# Minibinder edits against a Janthinobacterium murein endopeptidase

The binder covered a helical face and its neighbouring loops on the penicillin-insensitive murein endopeptidase from Janthinobacterium. This surface combined aromatic side chains and prolines with charged residues. The binder had 77 residues and met the target through three helices. All structures and binding outcomes here were computed, with no affinity measurements behind them.

Target sequence: MLEVQPRDKRGFFILPQAPEDAGYYVYGNLHRMPHSGHMAQYAHPSLLSLIFYIEREWQAIDDRKFSIGNISIAEGLAYDKHVSHRKGIEMDLRPLRKDKLQGQSARVSRFDSVYDRSATIKLIQLFLRHPMVTKVFFNDEEIQKTIGAGRVRSLKGHDDHLHIEIREHG

Starting binder: MSKEDKEKLREPFIEEFLDSGIMIRVARRMKKQGYSDESIEELIKALVEFHKKHYPELKKELDKNFDKIMDKVVKKR

Here is the predicted structure of the unmutated complex.
Amino acid sequence: MLEVQPRDKRGFFILPQAPEDAGYYVYGNLHRMPHSGHMAQYAHPSLLSLIFYIEREWQAIDDRKFSIGNISIAEGLAYDKHVSHRKGIEMDLRPLRKDKLQGQSARVSRFDSVYDRSATIKLIQLFLRHPMVTKVFFNDEEIQKTIGAGRVRSLKGHDDHLHIEIREHG
Amino acid sequence: MSKEDKEKLREPFIEEFLDSGIMIRVARRMKKQGYSDESIEELIKALVEFHKKHYPELKKELDKNFDKIMDKVVKKR
């Protein structure tokens, strides 16, 4: 069991870690920054709701788990306020692997033979069906061609993880 | 959020939250992982309150789901 605070100093909630029946697993240094403004896995309820929905949809079509790494939330955004003027709820995910390796050691890049482009496309499409998801950054040019370069874009360094941007609620 | 954006969110999300199945699953995961009943209640309440804010016409049903979730997982298992 992880000894983590259920909320960070901003009031956001910890994403439940490594649950056995989830469609996701988590990676990163979650326990190192439980109370700083750089909370890796603390999330706004809107992002948590999205993750919990997508994992259910993903479990219906694939028996691999997708990953969730760092979660970035724009400074000043707080779920306790009725209105937020800030944007930028962002999370990192790894691309899918052809095997079922998961956990901290399951790094993969678009250049690795174990990289599963087809599965990664399916996952990205599930996220993009949701109107809150605005952009995905990942440097796989075939995915950008397949889904559309306006929705999946290149960004320096995004060969071994996806970066998903979520519009704020409010 | 635009009316169009809210309608799109309603189709894929709110039906699952009206069903309470997602929230029950999340609460059960937290219980198995050793989270306190208070922590589970706080998270589920936050999810419910978020949806009540964005779908005020569903307040009664969402409150019923919160009570159902707490009865099934926190108070009774």
């Amino acid at each position: 069991m992880l000894e983590v605070q259920p909320r960070d100093k901003r009031g956001f909630f910890i994403l439940p870690q490594a649950p056995e029946d989830a469609g996701y697993y988590v990676y990163g240094n979650l326990h190192r920054m439980p109370h700083s403004g750089h909370m890796a896995q603390y999330a706004h309820p809107s992002l948590l709701s999205l993750i919990f929905y997508i994992e259910r949809e993903w479990q219906a079509i694939d028996d691999r788990k997708f990953s969730i790494g760092n979660i970035s939330i724009a400074e000043g955004l707080a779920y306790d306020k009725h209105v937020s003027h800030r944007k930028g709820i962002e999370m990192d995910l790894r691309p899918l692997r052809k095997d079922k390796l998961q956990g901290q050691s399951a790094r993969v890049s678009r250049f690795d033979s174990v990289y599963d482009r087809s599965a990664t496309i399916k996952l990205i499409q599930l996220f993009l069906r949701h109107p809150m998801v605005t952009k995905v950054f990942f440097n796989d040019e075939e995915i950008q061609k397949t889904i559309g370069a306006g929705r999946v874009r290149s960004l320096k360094g995004h060969d071994d993880h996806l970066h998903i941007e979520i519009r704020e609620h409010g | 959020m635009s009316k169009e954006d809210k309608e799109k969110l309603r189709e894929p999300f709110i039906e699952e939250f009206l069903d309470s199945g997602i929230m029950i699953r999340v609460a059960r995961r937290m219980k198995k992982q050793g989270y306190s009943d208070e922590s589970i209640e706080e998270l589920i309440k936050a999810l419910v309150e978020f949806h009540k804010k964005h779908y005020p016409e569903l307040k009664k049903e969402l409150d019923k789901n919160f009570d159902k979730i707490m009865d099934k997982v926190v108070k009774k298992r």

Each candidate was made from, and compared with, the current lead, which at first was the starting binder. Edits always refer to binder residues.

## 1. Candidate K6Y+S20G

Neither K6 nor S20, both in helix 1, had a lasting contact with the target. The candidate was predicted to bind more tightly and became the current lead. Y6 also stayed clear, but the backbone of G20 hydrogen-bonded to target R56, and binder H51 gained a hydrogen bond to target S49. Glycine may have let the arginine approach the backbone, though neither edit was tested alone.

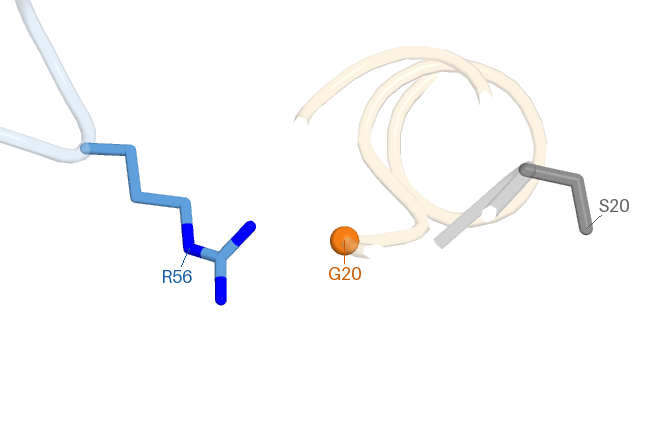
S20G near target R56, with the old binder overlaid on the new pose, the old side chain in gray, the new residue in orange and the target in blue. Only one of the repeated predictions is pictured each time, with dashes for its possible hydrogen bonds; the discussion ignores those that don't recur across predictions.

## 2. Candidate H54Y

H54, in helix 3, only grazed target H169. Tyrosine here was predicted to be neutral, so the lead stood. Y54 made the same marginal contact, suggesting that a larger ring alone had little to offer.

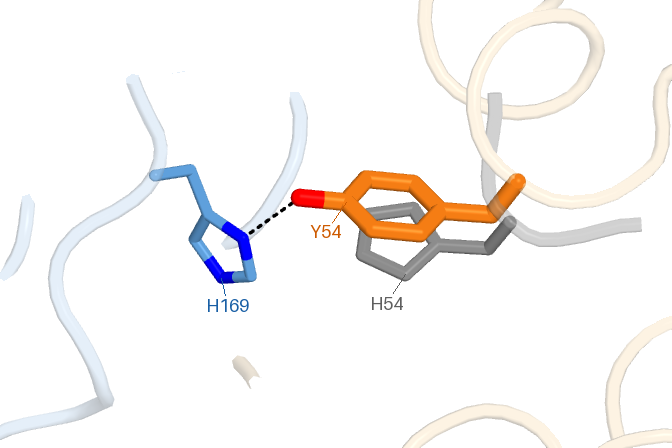
H54Y beside target H169.

## 3. Candidate E16V+R29Q

E16, in helix 1, lay against target Y53 and formed a salt bridge with R56. R29, in helix 2, touched target P19 and A22 and paired with D21 and E55. The candidate was predicted to bind more weakly and was dropped. V16 touched target Y53 and R56, while Q29 kept P19 and hydrogen-bonded to D21. Losing the salt bridges at both positions probably outweighed a new one between binder R25 and target E55.

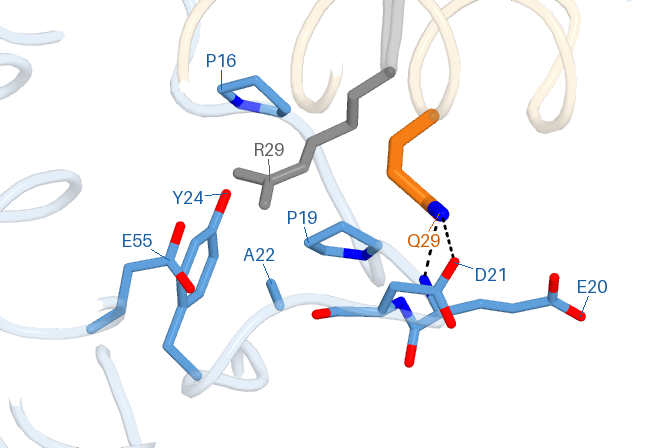
R29Q with target P19, D21, A22 and E55.

## 4. Candidate H54E

H54 still had only its glancing contact with target H169. Glutamate was predicted to be beneficial, and the edit entered the current lead. E54 formed a salt bridge with target R167, apparently supplying the complementary charge that histidine and tyrosine lacked.

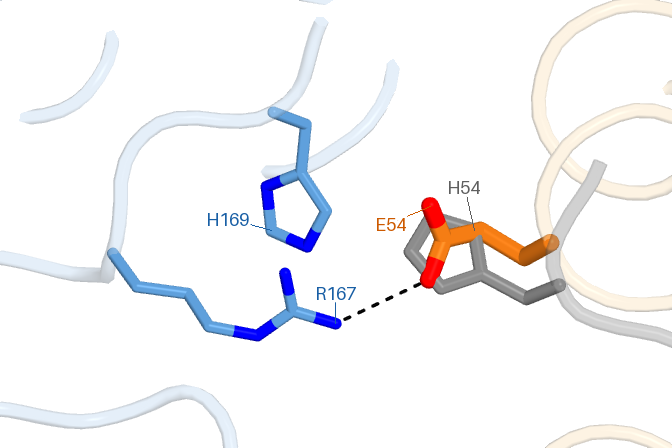
H54E with target R167 and H169.

## 5. Candidate R10F+L43M

R10, in helix 1, had no persistent target contact, while L43, in helix 3, rested on target F13 and P16. Together the edits were predicted to be strongly deleterious and were discarded. M43 exchanged target P16 for L48. F10 settled on target H130 and P131, while binder F13 lost H130, E16 lost Y53 and F17 lost S49. Helix 1 seemed disturbed, but this candidate could not separate the two edits.

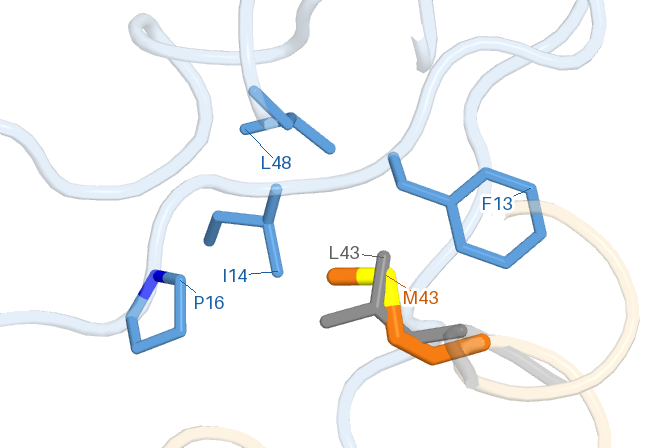
L43M among target F13, I14, P16 and L48.

## 6. Candidate Y35L

Y35, in the loop between helices 2 and 3, brushed target I14, L15, P16 and Q17. With leucine, the binder was predicted to bind much more weakly, and the lead was unchanged. L35 had no stable hold on the target. Such light contacts hardly explained so large a loss; the ring may also have supported the binder's own loop.

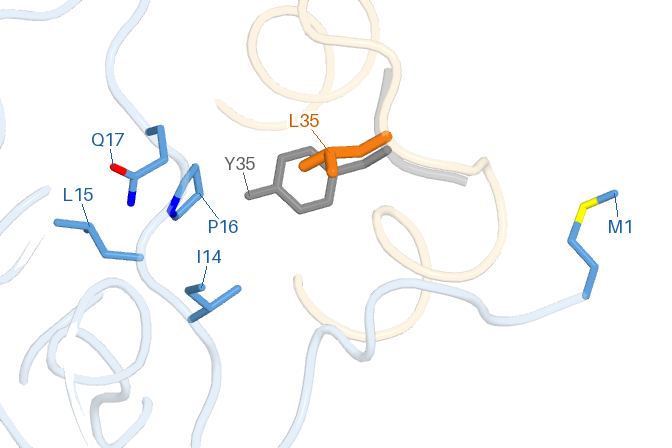
Y35L near target I14, L15, P16 and Q17.

## 7. Candidate R10F+L47I

R10 lacked a regular partner on the target, and L47, in helix 3, sat against target P45 and F52. This pair was predicted to be deleterious and was not kept. I47 touched target L48 and F52. F10 reached target S46 and M132, and binder F13 again lost target H130, which cast suspicion on R10F.

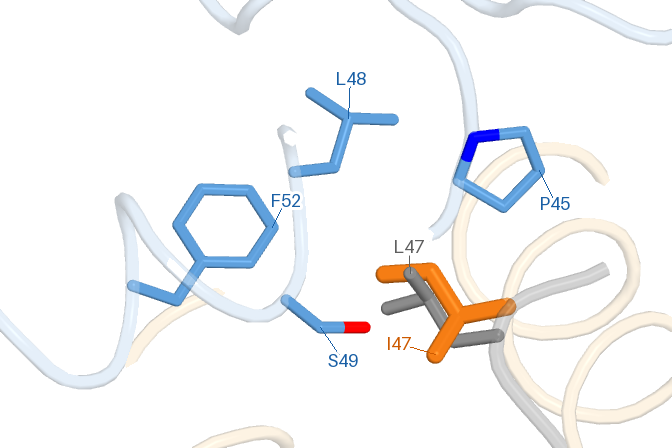
L47I with target P45, L48, S49 and F52.

## 8. Candidate R10F

Here R10, with no firm target contact, was changed alone. The candidate was predicted to bind far more weakly and was set aside. F10 lay on target H130 and P131, and binder F13, E16 and F17 lost the same contacts as in candidate 5. In every R10F candidate binder F13 lost target H130, so the added ring probably interfered with the seating of helix 1.

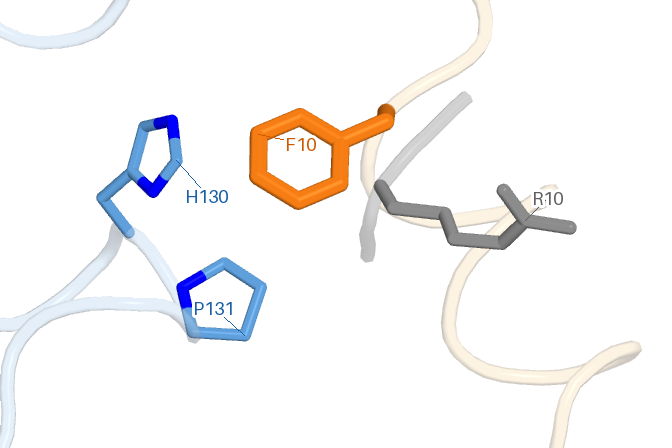
R10F beside target H130 and P131.

## 9. Candidate F13G

Binder F13, in helix 1, nestled among target S49, L50, Y53, H130 and M132. Glycine was predicted to be deleterious, so phenylalanine stayed. G13 scarcely reached target Y53, and binder E16 lost its contact with that ring. The edit likely left a gap, and glycine may also have loosened the helix.

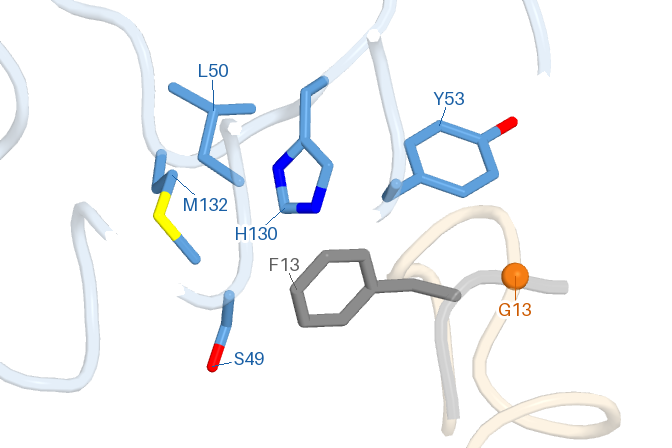
F13G with target S49, L50, Y53, H130 and M132.

## 10. Candidate V26W

V26, in helix 2, leaned on target F52. The tryptophan candidate was predicted to bind much more weakly and went no further. W26 touched target P16 as well as F52, but binder E16 lost Y53, I22 lost R56, and R25 lost its hydrogen bond to the D21 backbone. The indole was probably too bulky for the surrounding residues to stay seated.

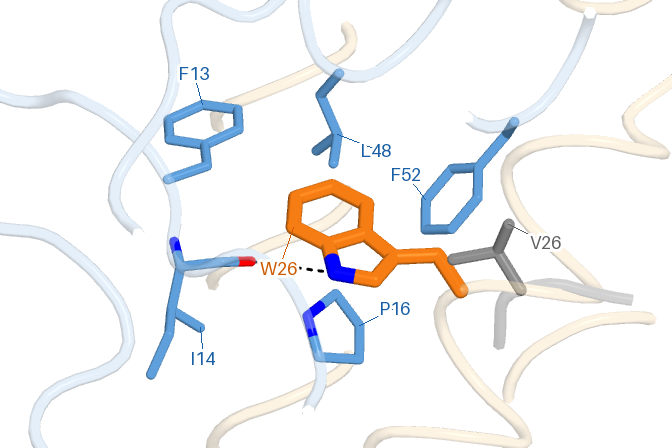
V26W with target P16, L48 and F52.

## 11. Candidate F17R

F17, in helix 1, rested against target S49. Arginine was predicted to be deleterious and was not adopted. R17 found no lasting partner, and binder F13 also lost target S49. Although binder D19 gained a salt bridge with target R56, this uncharged patch seemed better served by a ring.

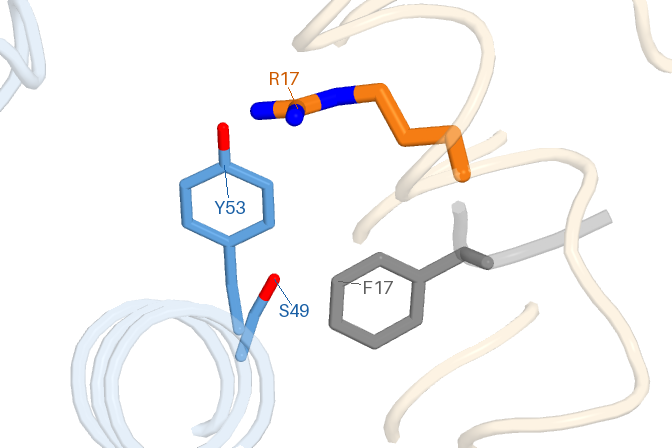
F17R near target S49 and Y53.

## 12. Candidate L47I

L47, which contacted target P45 and F52, was now changed by itself. This candidate was predicted to bind more tightly and took over as the current lead. I47 kept both partners, while binder F17 gained target Y53 and F50 gained M132. The different branching may have improved the fit around it. In candidate 7, R10F had presumably masked this benefit.

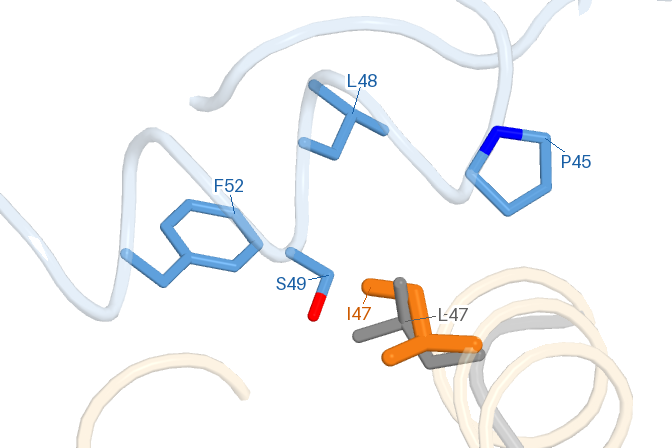
L47I among target P45, L48, S49 and F52.

## 13. Candidate L9E

L9, in helix 1, touched target R129. Predicted binding was essentially unchanged with glutamate, and the lead was retained. E9 lay against target P131 and formed no salt bridge with R129. The leucine contact therefore seemed to contribute little.

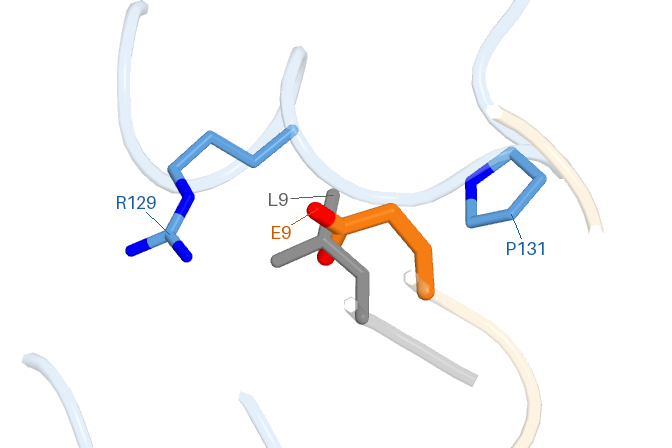
L9E near target R129 and P131.

## 14. Candidate F13K+E54D

Binder F13 contacted target S49, Y53, H130 and M132, while E54 paired with target R167 and touched H169. The combination was predicted to be severely deleterious and was abandoned. The binder shifted, K13 disengaged, and the R56 bonds made by binder E16 and G20 disappeared. D54 hydrogen-bonded to target H169 but lacked the R167 salt bridge, perhaps because it was too short. Either edit could have contributed, though F13G had already suggested that the ring mattered.

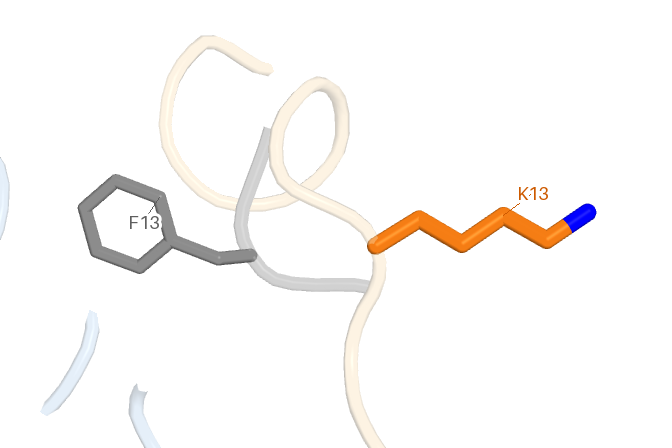
F13K, with the old binder overlaid on the new pose and no target residue near enough to draw.

## 15. Candidate F13Y+E42S

Binder F13 occupied its site among target S49, Y53, H130 and M132, and E42, in helix 3, touched the target's own F13. The pair was predicted to be neutral and was not carried forward. Y13 kept target Y53 and H130, while S42 kept its neighbour and added hydrogen bonds to target R7. Retaining an aromatic ring may explain the tolerance, although opposing effects could have cancelled.

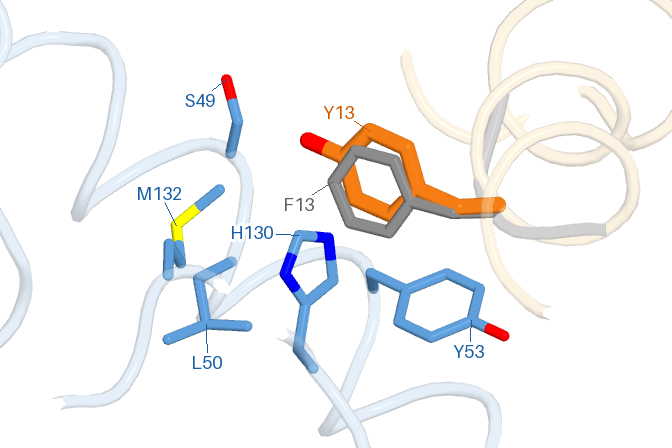
F13Y with target S49, L50, Y53, H130 and M132.

## 16. Candidate E16F

E16 lay on target Y53 and paired with R56, despite the like charge of nearby E57. Phenylalanine was predicted to be strongly deleterious, leaving the lead in place. F16 only skimmed target Y53, binder F13 and F17 both lost that residue, and G20 lost its hydrogen bond to R56. As with valine, the salt bridge was gone, and it had probably helped position helix 1.

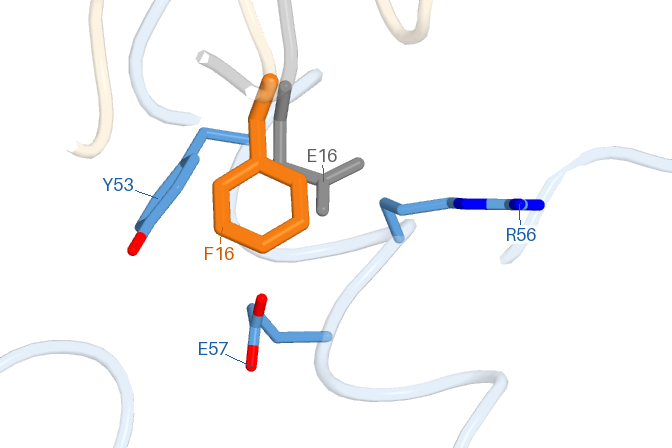
E16F with target Y53, R56 and E57.

## 17. Candidate L9W+Q33V

L9 touched target R129, and Q33, in helix 2, hydrogen-bonded to the backbone of target Q17. The candidate was predicted to bind far more weakly and was discarded. W9 spread over target Y53, H130 and P131 and hydrogen-bonded to H130, while V33 touched target P19 but could not replace glutamine's bond. Binder F17 lost target Y53, and F50 and H51 lost S49. Crowding by tryptophan, the missing backbone bond, or both may have been responsible.

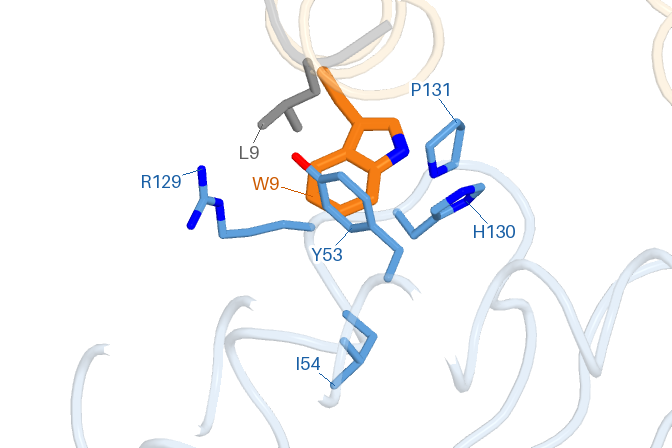
L9W with target Y53, R129, H130 and P131.

## The final design and what the target favored

Candidate 12 was the best overall, carrying K6Y+S20G+L47I+H54E. It was predicted to bind far more tightly than the starting binder, with a confidently modelled interface in which Y6 now touched target P131.

Final binder: MSKEDYEKLREPFIEEFLDGGIMIRVARRMKKQGYSDESIEELIKAIVEFHKKEYPELKKELDKNFDKIMDKVVKKR

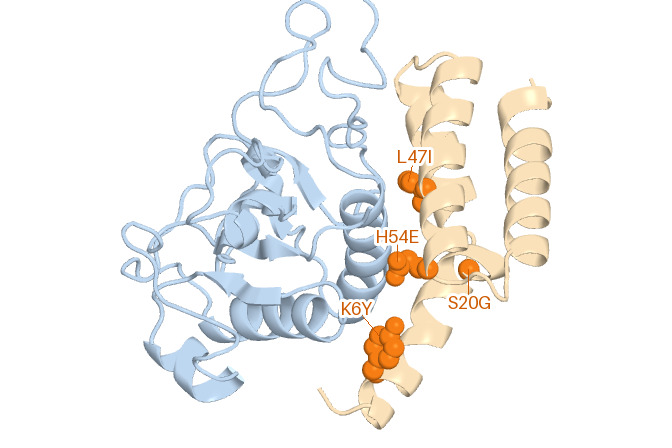
The final complex, with the target in pale blue, the binder in pale orange and the side chains that differ from the start as orange spheres.

The predictions favored a closely fitted hydrophobic centre. That meant aromatic rings at binder positions 13 and 17 against target S49 and Y53, with the first also reaching H130 and M132. Against target F52, they favored a small valine at binder position 26 and isoleucine at 47. Binder F50 covered target P45, S46, S49, M132 and H169 but was never varied.

Around this centre, they favored glutamates at binder positions 16 and 54, facing target R56 and R167. Binder R29 paired with target D21 and E55, and G20 and Q33 made hydrogen bonds, though none of the three was tested alone. Tyrosine was preferred to leucine at binder position 35.

The changes to avoid, by these predictions, were phenylalanine at binder position 10, tryptophan at 26, loss of the ring at 13, 17 or 35, and a hydrophobic replacement for E16. Large side chains that made new contacts repeatedly did so at the expense of their neighbours.